# Reading a nanobody interface on a phage tail tube protein

The surface in question belongs to GTA-gp10, a phage tail tube protein from Rhodobacterales. It spans two helical stretches and a neighbouring loop, and it mixes greasy side chains with acidic and polar ones. The binder is a nanobody of 125 residues.

Target sequence: MNSKRGGVTLLVDGTNYDVRVTTNAMVRYQDHSGESFLDGIAALQTSQSDVRRMRNLFWAGVSHIEDMTPEKAGDLMDEVGFAVALEKVSEAAALAFPQPSDGDAVGNGRAAKAAKPKKPTT

Starting nanobody: DVQLVESGGGSVQAGGSLRLSCAASGKTFSIYAMGWFRQAPGKEREGVAAGSFKTGRTYYADSVKGRFTVSLDNAENTVYLQMNSLKPEDTALYYCAASGLAIFNWANERFYKYWGQGTQVTVSS

Predicted starting complex, target first:
């Protein structure tokens, strides 16, 4: 049984917001951004910054809240900072996609477009 | 940006022990998790062990469970890998990796933004 906690709490200026990565959050993200939610999360791991992606990912996580627009989500991000907002959305995502067990670390049998780290250019 | 520096690699006879360490410095975002990957000659790079600074959870590949222990020092943004009962099959280039965000699959390279240069571990019979 998958027991979801309902999400993670983000405190903004005395108000608690529920950050939750539901199926509909991921669909809303893809409809708005043109890329899948998981690809967006992974891209944050490898890119320096992309403010549009960052806002869209965070917005998706709060989009279940009535009257929450991407612009309002951006205002929340301004209050708490990008690092805090992205940490919350990534924590909420982790609840939606539980970590594999220790035994799942074997490389073969994975859908593997694991890229090696890029060589830096000077 | 974050720079990762591994140390502790070397040569050891089978049954021996080594301790790897990796310190993160110069960070732009908080480090959420750190882990170890390895690549043996002719093989794909694979996840070895990882830990989350936020949850305290640790993860291990089946091939190293019970022999290797990952530990985290949050104050120093450092991950350690204690490798006991080493086997020739553990011979590989070991990489430290770090993520600023929660990871969906601790062994999936695409979710780690920062990587070290690698440190060689050689286990002779």
């Amino acid at each position: 049984m998958n027991s979801k906690r309902g999400g993670v709490t983000l405190l903004v200026d005395g108000t608690n917001y529920d950050v939750r990565v539901t199926t509909n959050a991921m669909v809303r993200y893809q409809d708005h951004s043109g890329e899948s939610f998981l690809d967006g999360i992974a891209a944050l791991q490898t890119s320096q910054s992309d403010v549009r992606r960052m806002r869209n990912l965070f917005w998706a996580g709060v989009s279940h809240i009535e009257d929450m627009t991407p612009e309002k989500a951006g205002d929340l991000m301004d209050e708490v900072g990008f690092a805090v907002a992205l940490e919350k959305v990534s924590e909420a995502a982790a609840l939606a996609f539980p970590q594999p067990s220790d035994g799942d670390a074997v490389g073969n049998g994975r859908a593997a477009k694991a890229a090696k780290p890029k060589k830096p250019t000077t | 940006d974050v720079q990762l520096v591994e140390s502790g690699g070397g040569s050891v006879q089978a049954g021996g022990s080594l301790r790897l360490s990796c310190a993160a410095s110069g960070k732009t975002f908080s480090i959420y998790a750190m882990g170890w990957f390895r690549q043996a000659p002719g093989k794909e790079r694979e996840g070895v062990a990882a830990g989350s600074f936020k949850t305290g959870r640790t993860y291990y590949a089946d091939s190293v469970k019970g022999r290797f222990t990952v530990s985290l020092d949050n104050a120093e943004n450092t991950v350690y890998l204690q490798m006991n009962s080493l086997k020739p099959e553990d011979t590989a280039l070991y990489y430290c990796a770090a993520s600023g965000l929660a990871i969906f699959n601790w062994a999936n390279e695409r979710f780690y933004k920062y990587w070290g240069q690698g440190t060689q571990v050689t286990v002779s019979s």

Residues are numbered sequentially along each chain, not by an antibody scheme. Every structure and outcome here is a computed prediction, untested by experiment. Each variant is built from the current lead, the best design so far, and compared with it. Mutations are always in the binder.

## 1. Ala102→Leu and Phe111→Val

The starting design has no reliable pose, so neither of these CDR3 residues has known partners. What happens when one grows and the other shrinks?

Result: Predicted affinity falls. The variant also lacks a reliable pose, so contacts cannot explain the drop. The starting design remains the current lead.

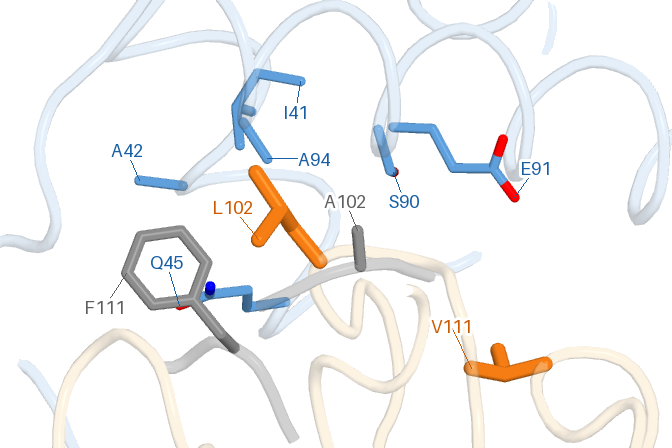
Ala102→Leu and Phe111→Val near target Ala42, Gln45 and Ser90, with old side chains gray, new ones orange and target residues blue. Throughout, dashed lines are the polar contacts of just the one model drawn; the text goes by what most predictions agree on, which may be fewer bonds.

## 2. Arg110→Lys

Arg110, in CDR3, likewise has no assignable contacts. Does the kind of positive side chain matter here?

Result: Predicted affinity is essentially unchanged, and the mutation is not kept. With neither design confidently placed, this says little about the position.

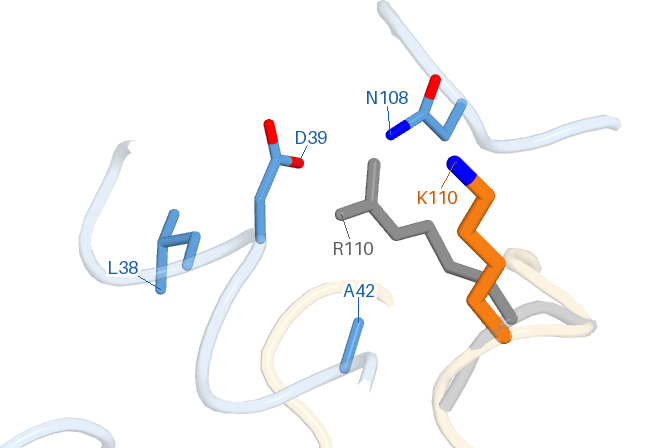
Arg110→Lys near target Leu38, Asp39 and Ala42.

## 3. Tyr32→His and Phe104→Val

Tyr32 in CDR1 and Phe104 in CDR3 have no established partners yet. What comes of making both aromatic residues smaller?

Result: The modelled interface improves, and a confident pose appears. His32 rests against target Glu87 and hydrogen-bonds to Glu91. Val104 nestles among target Leu38, Ala93 and Phe97, with a backbone hydrogen bond to Gln99. This greasy patch may suit a compact side chain, although the pair cannot assign credit. Both mutations enter the current lead.

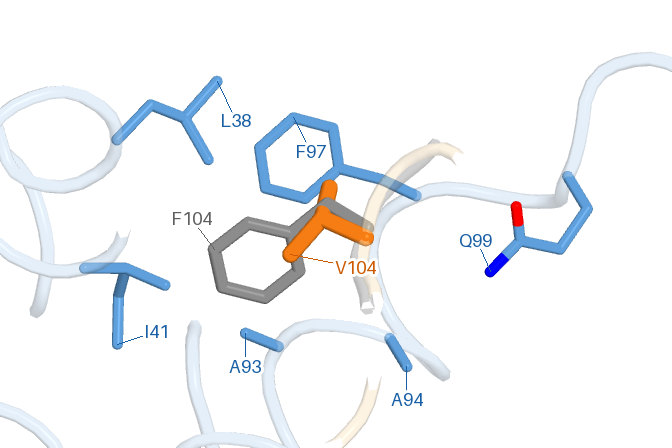
Phe104→Val among target Leu38, Ala93, Phe97 and Gln99.

## 4. Leu101→Ile, Ala102→Tyr and Arg110→His

Leu101 lies against target Leu44, Leu86 and Ser90. Ala102 touches target Ser90 and Glu91, hydrogen-bonding to the serine through its backbone. Arg110 forms a salt bridge with target Asp39 and touches Ala42. How does CDR3 respond to replacing all three?

Result: Predicted affinity falls sharply, and the pose becomes uncertain. Tyrosine may crowd the helix, isoleucine branches differently, and mostly neutral histidine is a poor salt-bridge partner. Any could contribute, and none is kept.

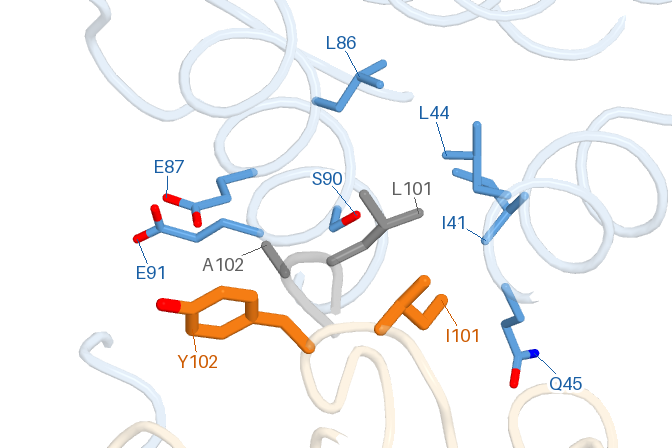
Leu101→Ile and Ala102→Tyr near target Leu44, Leu86, Ser90 and Glu91.

## 5. Tyr59→Arg, Ser99→Tyr and Phe111→Leu

Tyr59 in CDR2 leans on target Gln99. In CDR3, Ser99 hydrogen-bonds to target Gln45, while Phe111 covers target Ile41 and Ala42 and bonds to Gln45 through its backbone. What follows when two rings go and another arrives?

Result: The modelled interface deteriorates severely, leaving no trustworthy pose. Disturbing two neighbours of target Gln45 at once may be costly, but the three effects cannot be separated. The current lead stands.

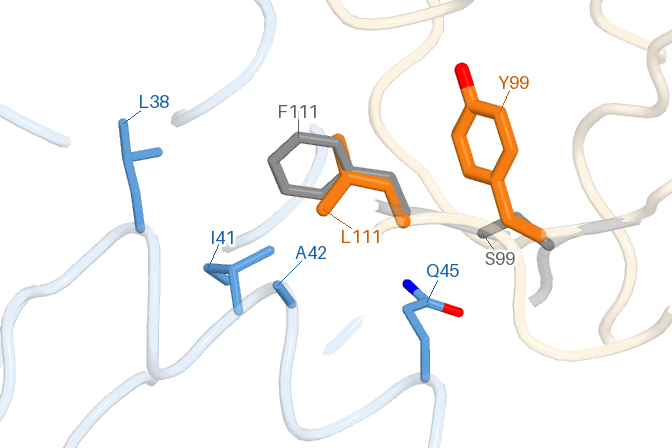
Phe111→Leu and Ser99→Tyr beside target Ile41, Ala42 and Gln45.

## 6. His32→Tyr

His32 touches target Glu87 and hydrogen-bonds to Glu91. How does the original tyrosine compare?

Result: Predicted affinity rises. Tyr32 keeps the hydrogen bond and lies against both glutamates, probably helped by its larger ring. Binder Trp106 also gains a hydrogen bond to the backbone of target Pro100. This new lead differs from the start only by Phe104→Val, so that mutation alone is enough to produce a confident pose.

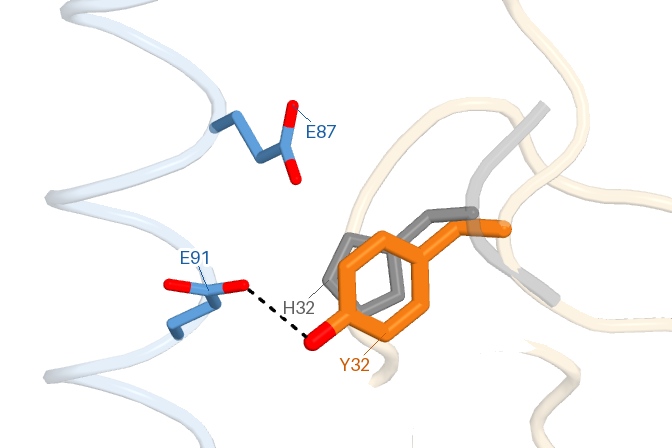
His32→Tyr beside target Glu87 and Glu91.

## 7. Thr55→Asp and Trp106→Tyr

Thr55 in CDR2 makes no lasting contact. Trp106 in CDR3 lies across target Gln99 and Pro100 and hydrogen-bonds to both. What do an added acid and a smaller ring do?

Result: There is a large fall in predicted affinity, and the binder can no longer be placed reliably. Tyrosine may cover less of the target loop, and aspartate may be unwelcome near an acidic surface, but neither explanation is isolated. The pair is dropped.

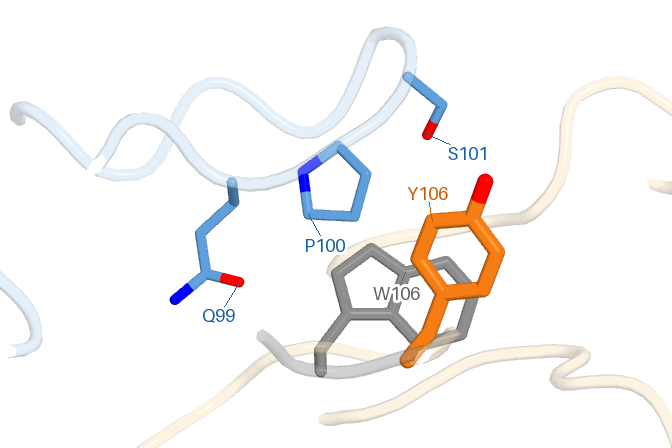
Trp106→Tyr near target Gln99, Pro100 and Ser101.

## 8. Leu101→Phe, Ile103→Asn and Arg110→Met

Leu101 now touches target Leu44, Leu86 and Glu87. The backbone of Ile103 bonds to target Gln99, and Arg110 still meets target Asp39 and Ala42. How do a ring, an amide and an uncharged chain fare in their places?

Result: The modelled interface deteriorates greatly, with no dependable pose. Methionine cannot form the salt bridge, and phenylalanine may be too bulky between the helices, though blame remains uncertain. The current lead is retained.

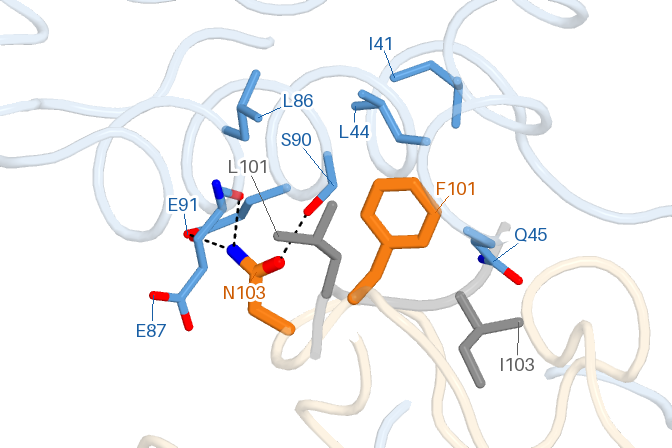
Leu101→Phe and Ile103→Asn near target Leu44, Gln45, Leu86 and Glu87.

## 9. Gly100→Leu and Trp106→Tyr

Gly100 in CDR3 has no steady partner, while Trp106 engages target Gln99 and Pro100. What does tyrosine do in this company?

Result: Predicted affinity rises, and both mutations join the current lead. Leu100 only grazes target Glu87. Tyr106 keeps the packing and backbone bond with target Gln99 but lets go of Pro100.

The pose shifts. Binder Arg57 replaces Lys65 as the salt-bridge partner of target Asp102, binder Asp62 moves away from that like charge, and binder Tyr59 leaves target Gln99. Leucine may restrain CDR3 more than glycine did, and reduced repulsion may help. Tyr106 is evidently tolerated in some contexts.

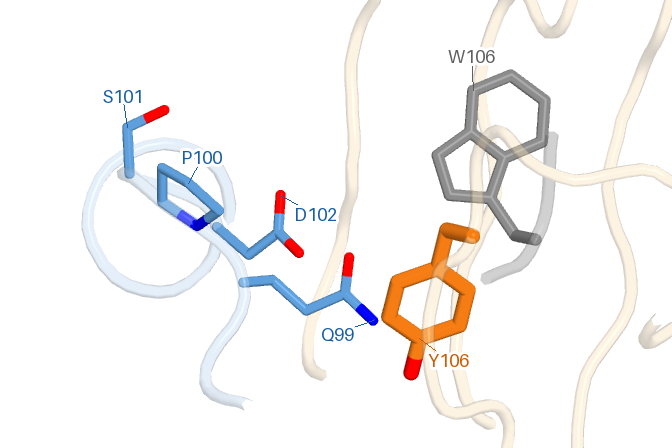
Trp106→Tyr along target Gln99, Pro100, Ser101 and Asp102.

## 10. Leu100→Arg and Ile103→Leu

Leu100 just brushes target Glu87, and Ile103 bonds to target Gln99 through its backbone. What is the effect of a positive charge alongside a conservative swap?

Result: The modelled interface deteriorates as the pose shifts. Arg100 finds no steady partner, and Leu103 keeps the backbone bond. These contacts do little to explain the loss, and the variant is set aside.

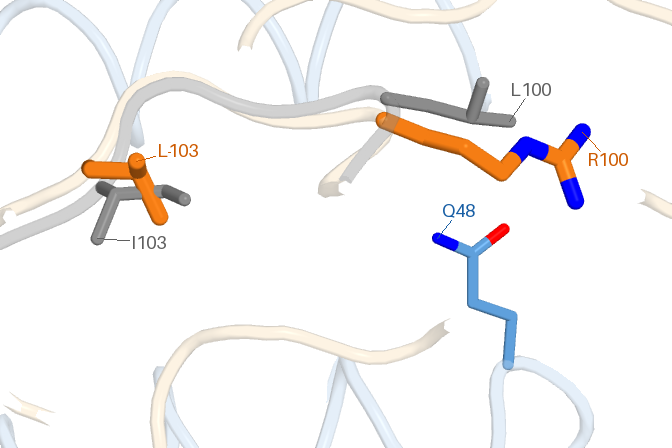
Leu100→Arg and Ile103→Leu, with target Gln48 drawn.

## 11. Thr55→Asp, Arg110→Lys and Tyr112→Trp

Thr55 has no regular contact, Arg110 engages target Asp39 and Ala42, and Tyr112 in CDR3 skims target Gln45. How does this combination compare?

Result: Predicted affinity falls, so the current lead stays. The pose moves, yet each new residue repeats the contacts of the old one, or their absence. The cause is not apparent from the interface.

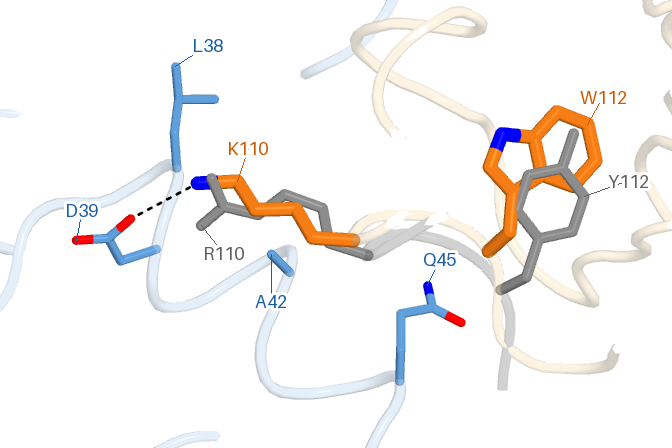
Arg110→Lys and Tyr112→Trp near target Asp39, Ala42 and Gln45.

## 12. Arg110→Lys and Lys113→Ala

Arg110 pairs with target Asp39. Lys113 in CDR3 touches target Gln45 and bonds to it through its backbone. What happens when both are shortened?

Result: Again predicted affinity falls, and neither mutation is adopted. Lys110 keeps its contacts, while Ala113 still touches target Gln45 but loses the hydrogen bond. In the shifted pose, binder Leu101 reaches target Gln45, and binder Arg57 parts from target Asp102. The lost polar contacts may account for the decline.

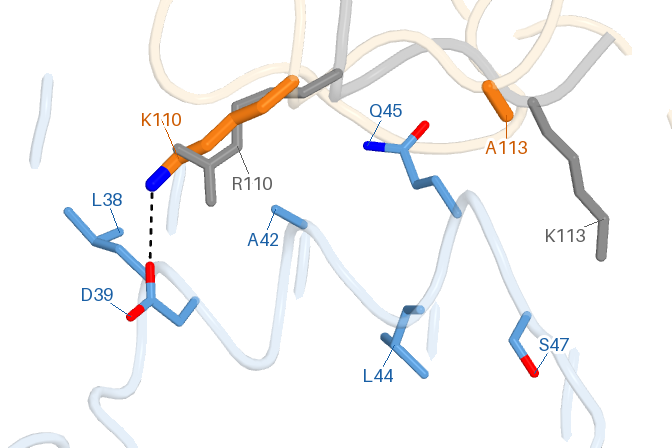
Arg110→Lys and Lys113→Ala near target Asp39, Ala42 and Gln45.

## 13. Arg110→Lys

Arg110 makes its salt bridge with target Asp39 and rests on Ala42. What does lysine do alone, now that the lead has a defined pose?

Result: The modelled interface deteriorates, and arginine stays. Lys110 makes both contacts, and the shifted pose even brings binder Thr58 against target Gly103. Arginine's longer reach and broad, flat charged group may give better geometry, an advantage that the unplaced starting design would not have revealed. This mutation may also explain part of the previous two losses.

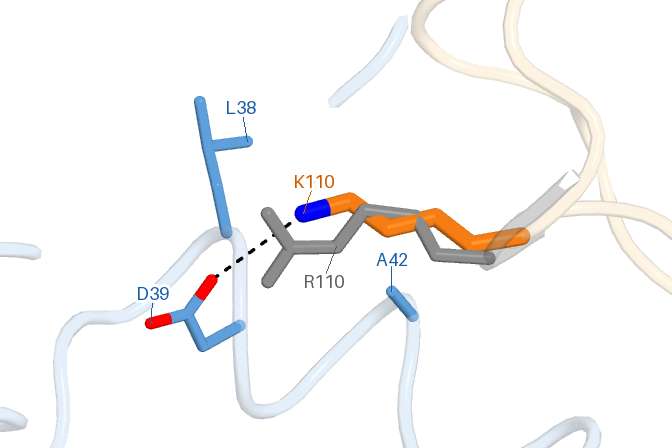
Arg110→Lys beside target Leu38, Asp39 and Ala42.

## 14. Tyr32→Pro, Phe53→Met and Leu101→Ser

Tyr32 engages target Glu87 and Glu91, Phe53 in CDR2 has no steady contact, and Leu101 sits against target Leu44 and Leu86. What comes of changing all three CDRs together?

Result: Predicted affinity falls steeply, and no convincing pose remains. Proline cannot reproduce tyrosine's side-chain hydrogen bond, and serine offers little to two leucines. Both are plausible causes, and the variant is discarded.

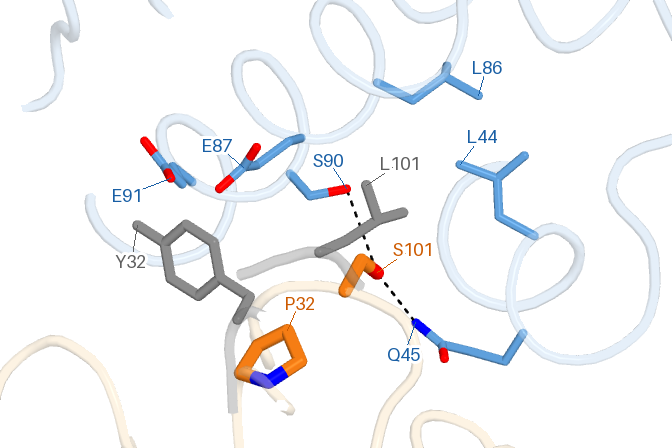
Leu101→Ser and Tyr32→Pro near target Leu44, Leu86, Glu87 and Glu91.

## 15. Ile103→Pro, Ala107→Leu and Lys113→Ala

Ile103 makes a backbone bond to target Gln99, and Ala107 has no steady partner. Lys113 touches and hydrogen-bonds to target Gln45. How does CDR3 take these three replacements?

Result: The modelled interface improves, and this variant becomes the current lead. Leu107 reaches target Pro100. Pro103 lightly touches target Gln45, Ala94 and Gln99, and Ala113 stays against Gln45, though both positions lose their backbone bonds.

As the pose shifts, binder Tyr59 returns to target Gln99, and framework residues Tyr60 and Asp62 hydrogen-bond to target Ser101. Binder Ser99 loses its bond to target Gln45, and binder Phe111 leaves target Ile41. A fuller hold on the target loop, perhaps with a stiffer CDR3, may outweigh these losses. No single mutation can be credited.

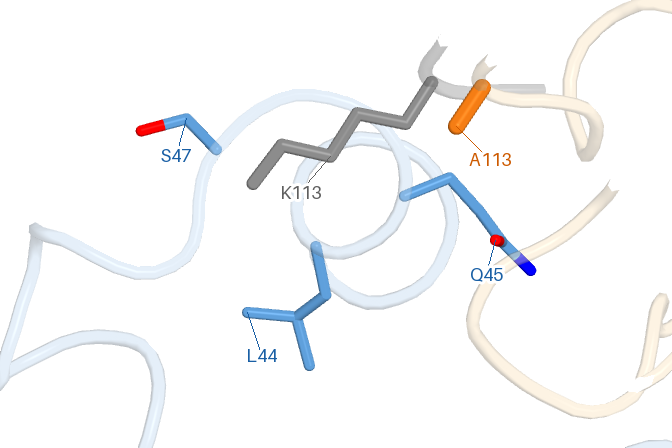
Lys113→Ala near target Leu44, Gln45 and Ser47.

## 16. Phe111→Leu

Phe111 rests on target Ala42 and bonds to Gln45 through its backbone. Does it matter whether this hydrophobic residue is aromatic?

Result: Predicted affinity falls sharply, so phenylalanine is retained. Leu111 still touches target Ala42, but the pose shifts, and binder residues 111 and 101 both lose backbone bonds to target Gln45. Binder Ser99 regains its bond there. The ring probably braces CDR3 in a shape that presents its backbone to the glutamine.

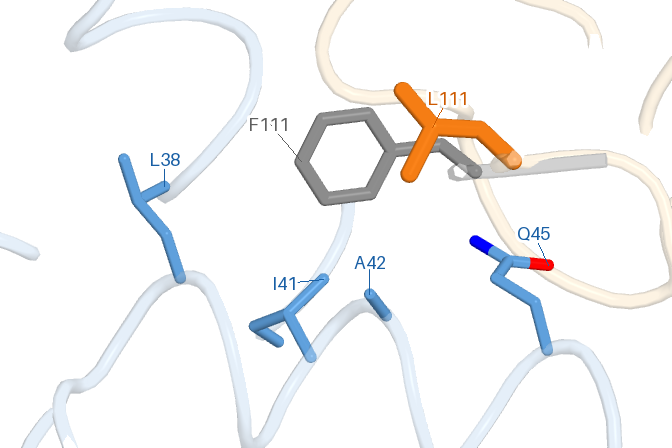
Phe111→Leu beside target Ile41, Ala42 and Gln45.

## 17. Tyr59→Glu

Tyr59 lies against target Gln99. What changes when an acid takes its place?

Result: The modelled interface deteriorates, and the current lead holds. Glu59 still touches target Gln99, but the pose moves. Binder Thr58 and Tyr60 lose their backbone bonds to target Gly103 and Ser101, respectively, and Tyr60 no longer rests on Gly103. Tyrosine may help align this strand with the target loop, whose Asp102 could also repel glutamate.

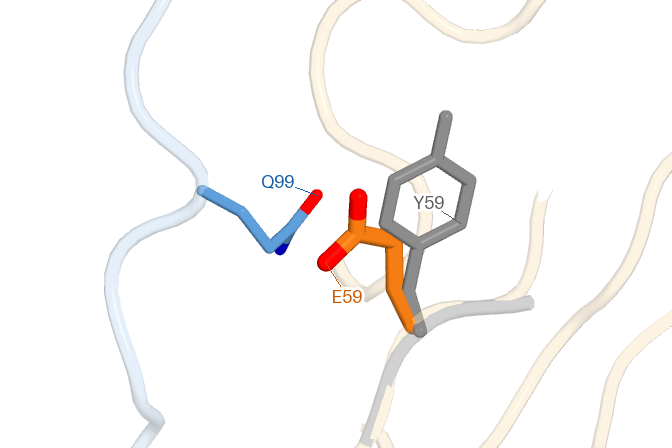
Tyr59→Glu beside target Gln99.

## 18. Tyr32→Arg and Tyr106→Asn

Tyr32 touches target Glu87 and Glu91 and hydrogen-bonds to the latter. Tyr106 lies on target Gln99 and bonds to it through its backbone. How do two non-aromatic polar residues compare?

Result: Predicted affinity falls, and neither mutation is kept. Arg32 forms a salt bridge with target Glu87 but leaves Glu91. Asn106 keeps the backbone bond and trades packing for another hydrogen bond to target Gln99.

In the altered pose, binder Lys54 touches target Glu91 but loses its salt bridge with Glu87. Binder Asp62 and Ala102 lose their bonds to target Ser101 and Ser90, respectively. Arginine may simply displace an existing charge partner, while both rings' packing is sacrificed.

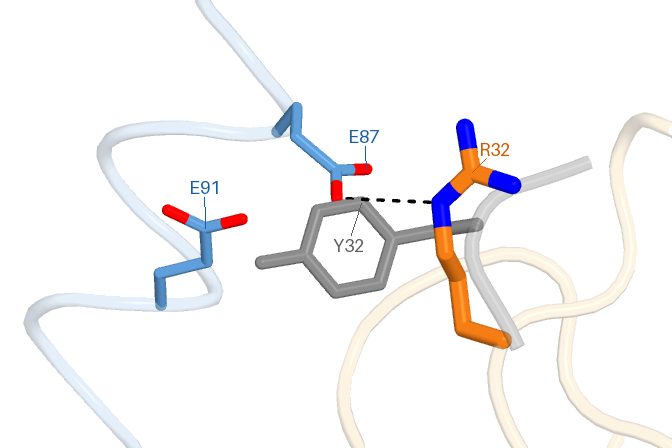
Tyr32→Arg beside target Glu87 and Glu91.

## What this target wants from a binder

The best design overall is variant 15. Its modelled interface is confident and greatly improved over the start. It carries Gly100→Leu, Ile103→Pro, Phe104→Val, Trp106→Tyr, Ala107→Leu and Lys113→Ala, all in CDR3.

Final nanobody: DVQLVESGGGSVQAGGSLRLSCAASGKTFSIYAMGWFRQAPGKEREGVAAGSFKTGRTYYADSVKGRFTVSLDNAENTVYLQMNSLKPEDTALYYCAASLLAPVNYLNERFYAYWGQGTQVTVSS

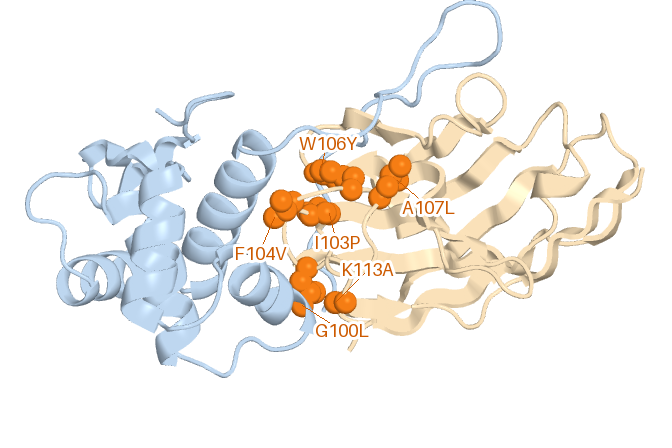
The final complex, with the target pale blue, the binder pale orange and side chains that differ from the start as orange spheres.

On the helices, the predictions favor closely fitted hydrophobic residues. Compact Val104 sits among target Leu38, Ala93 and Phe97, and aromatic Phe111 rests on target Ala42, apparently supporting backbone bonds to Gln45. Leu101 meets target Leu44 and Leu86, and small Ala102 fits against target Ser90, although these two were never changed alone.

For the target's acids, the predictions favor Arg110 opposite Asp39 and Tyr32 against Glu87 and Glu91, where binder Lys54 already supplies salt bridges. Along the target loop, they favor aromatic Tyr59 and Tyr106 on Gln99, Leu107 on Pro100, and backbone pairing from binder Thr58 and Tyr60 to target Gly103 and Ser101.

The clearest things to avoid in the binder are phenylalanine at 104, leucine at 111, lysine at 110, glutamate at 59 and histidine at 32. Keeping a residue's charge or greasiness is not always enough, since the predictions also favor shapes that hold neighbouring backbone against the target.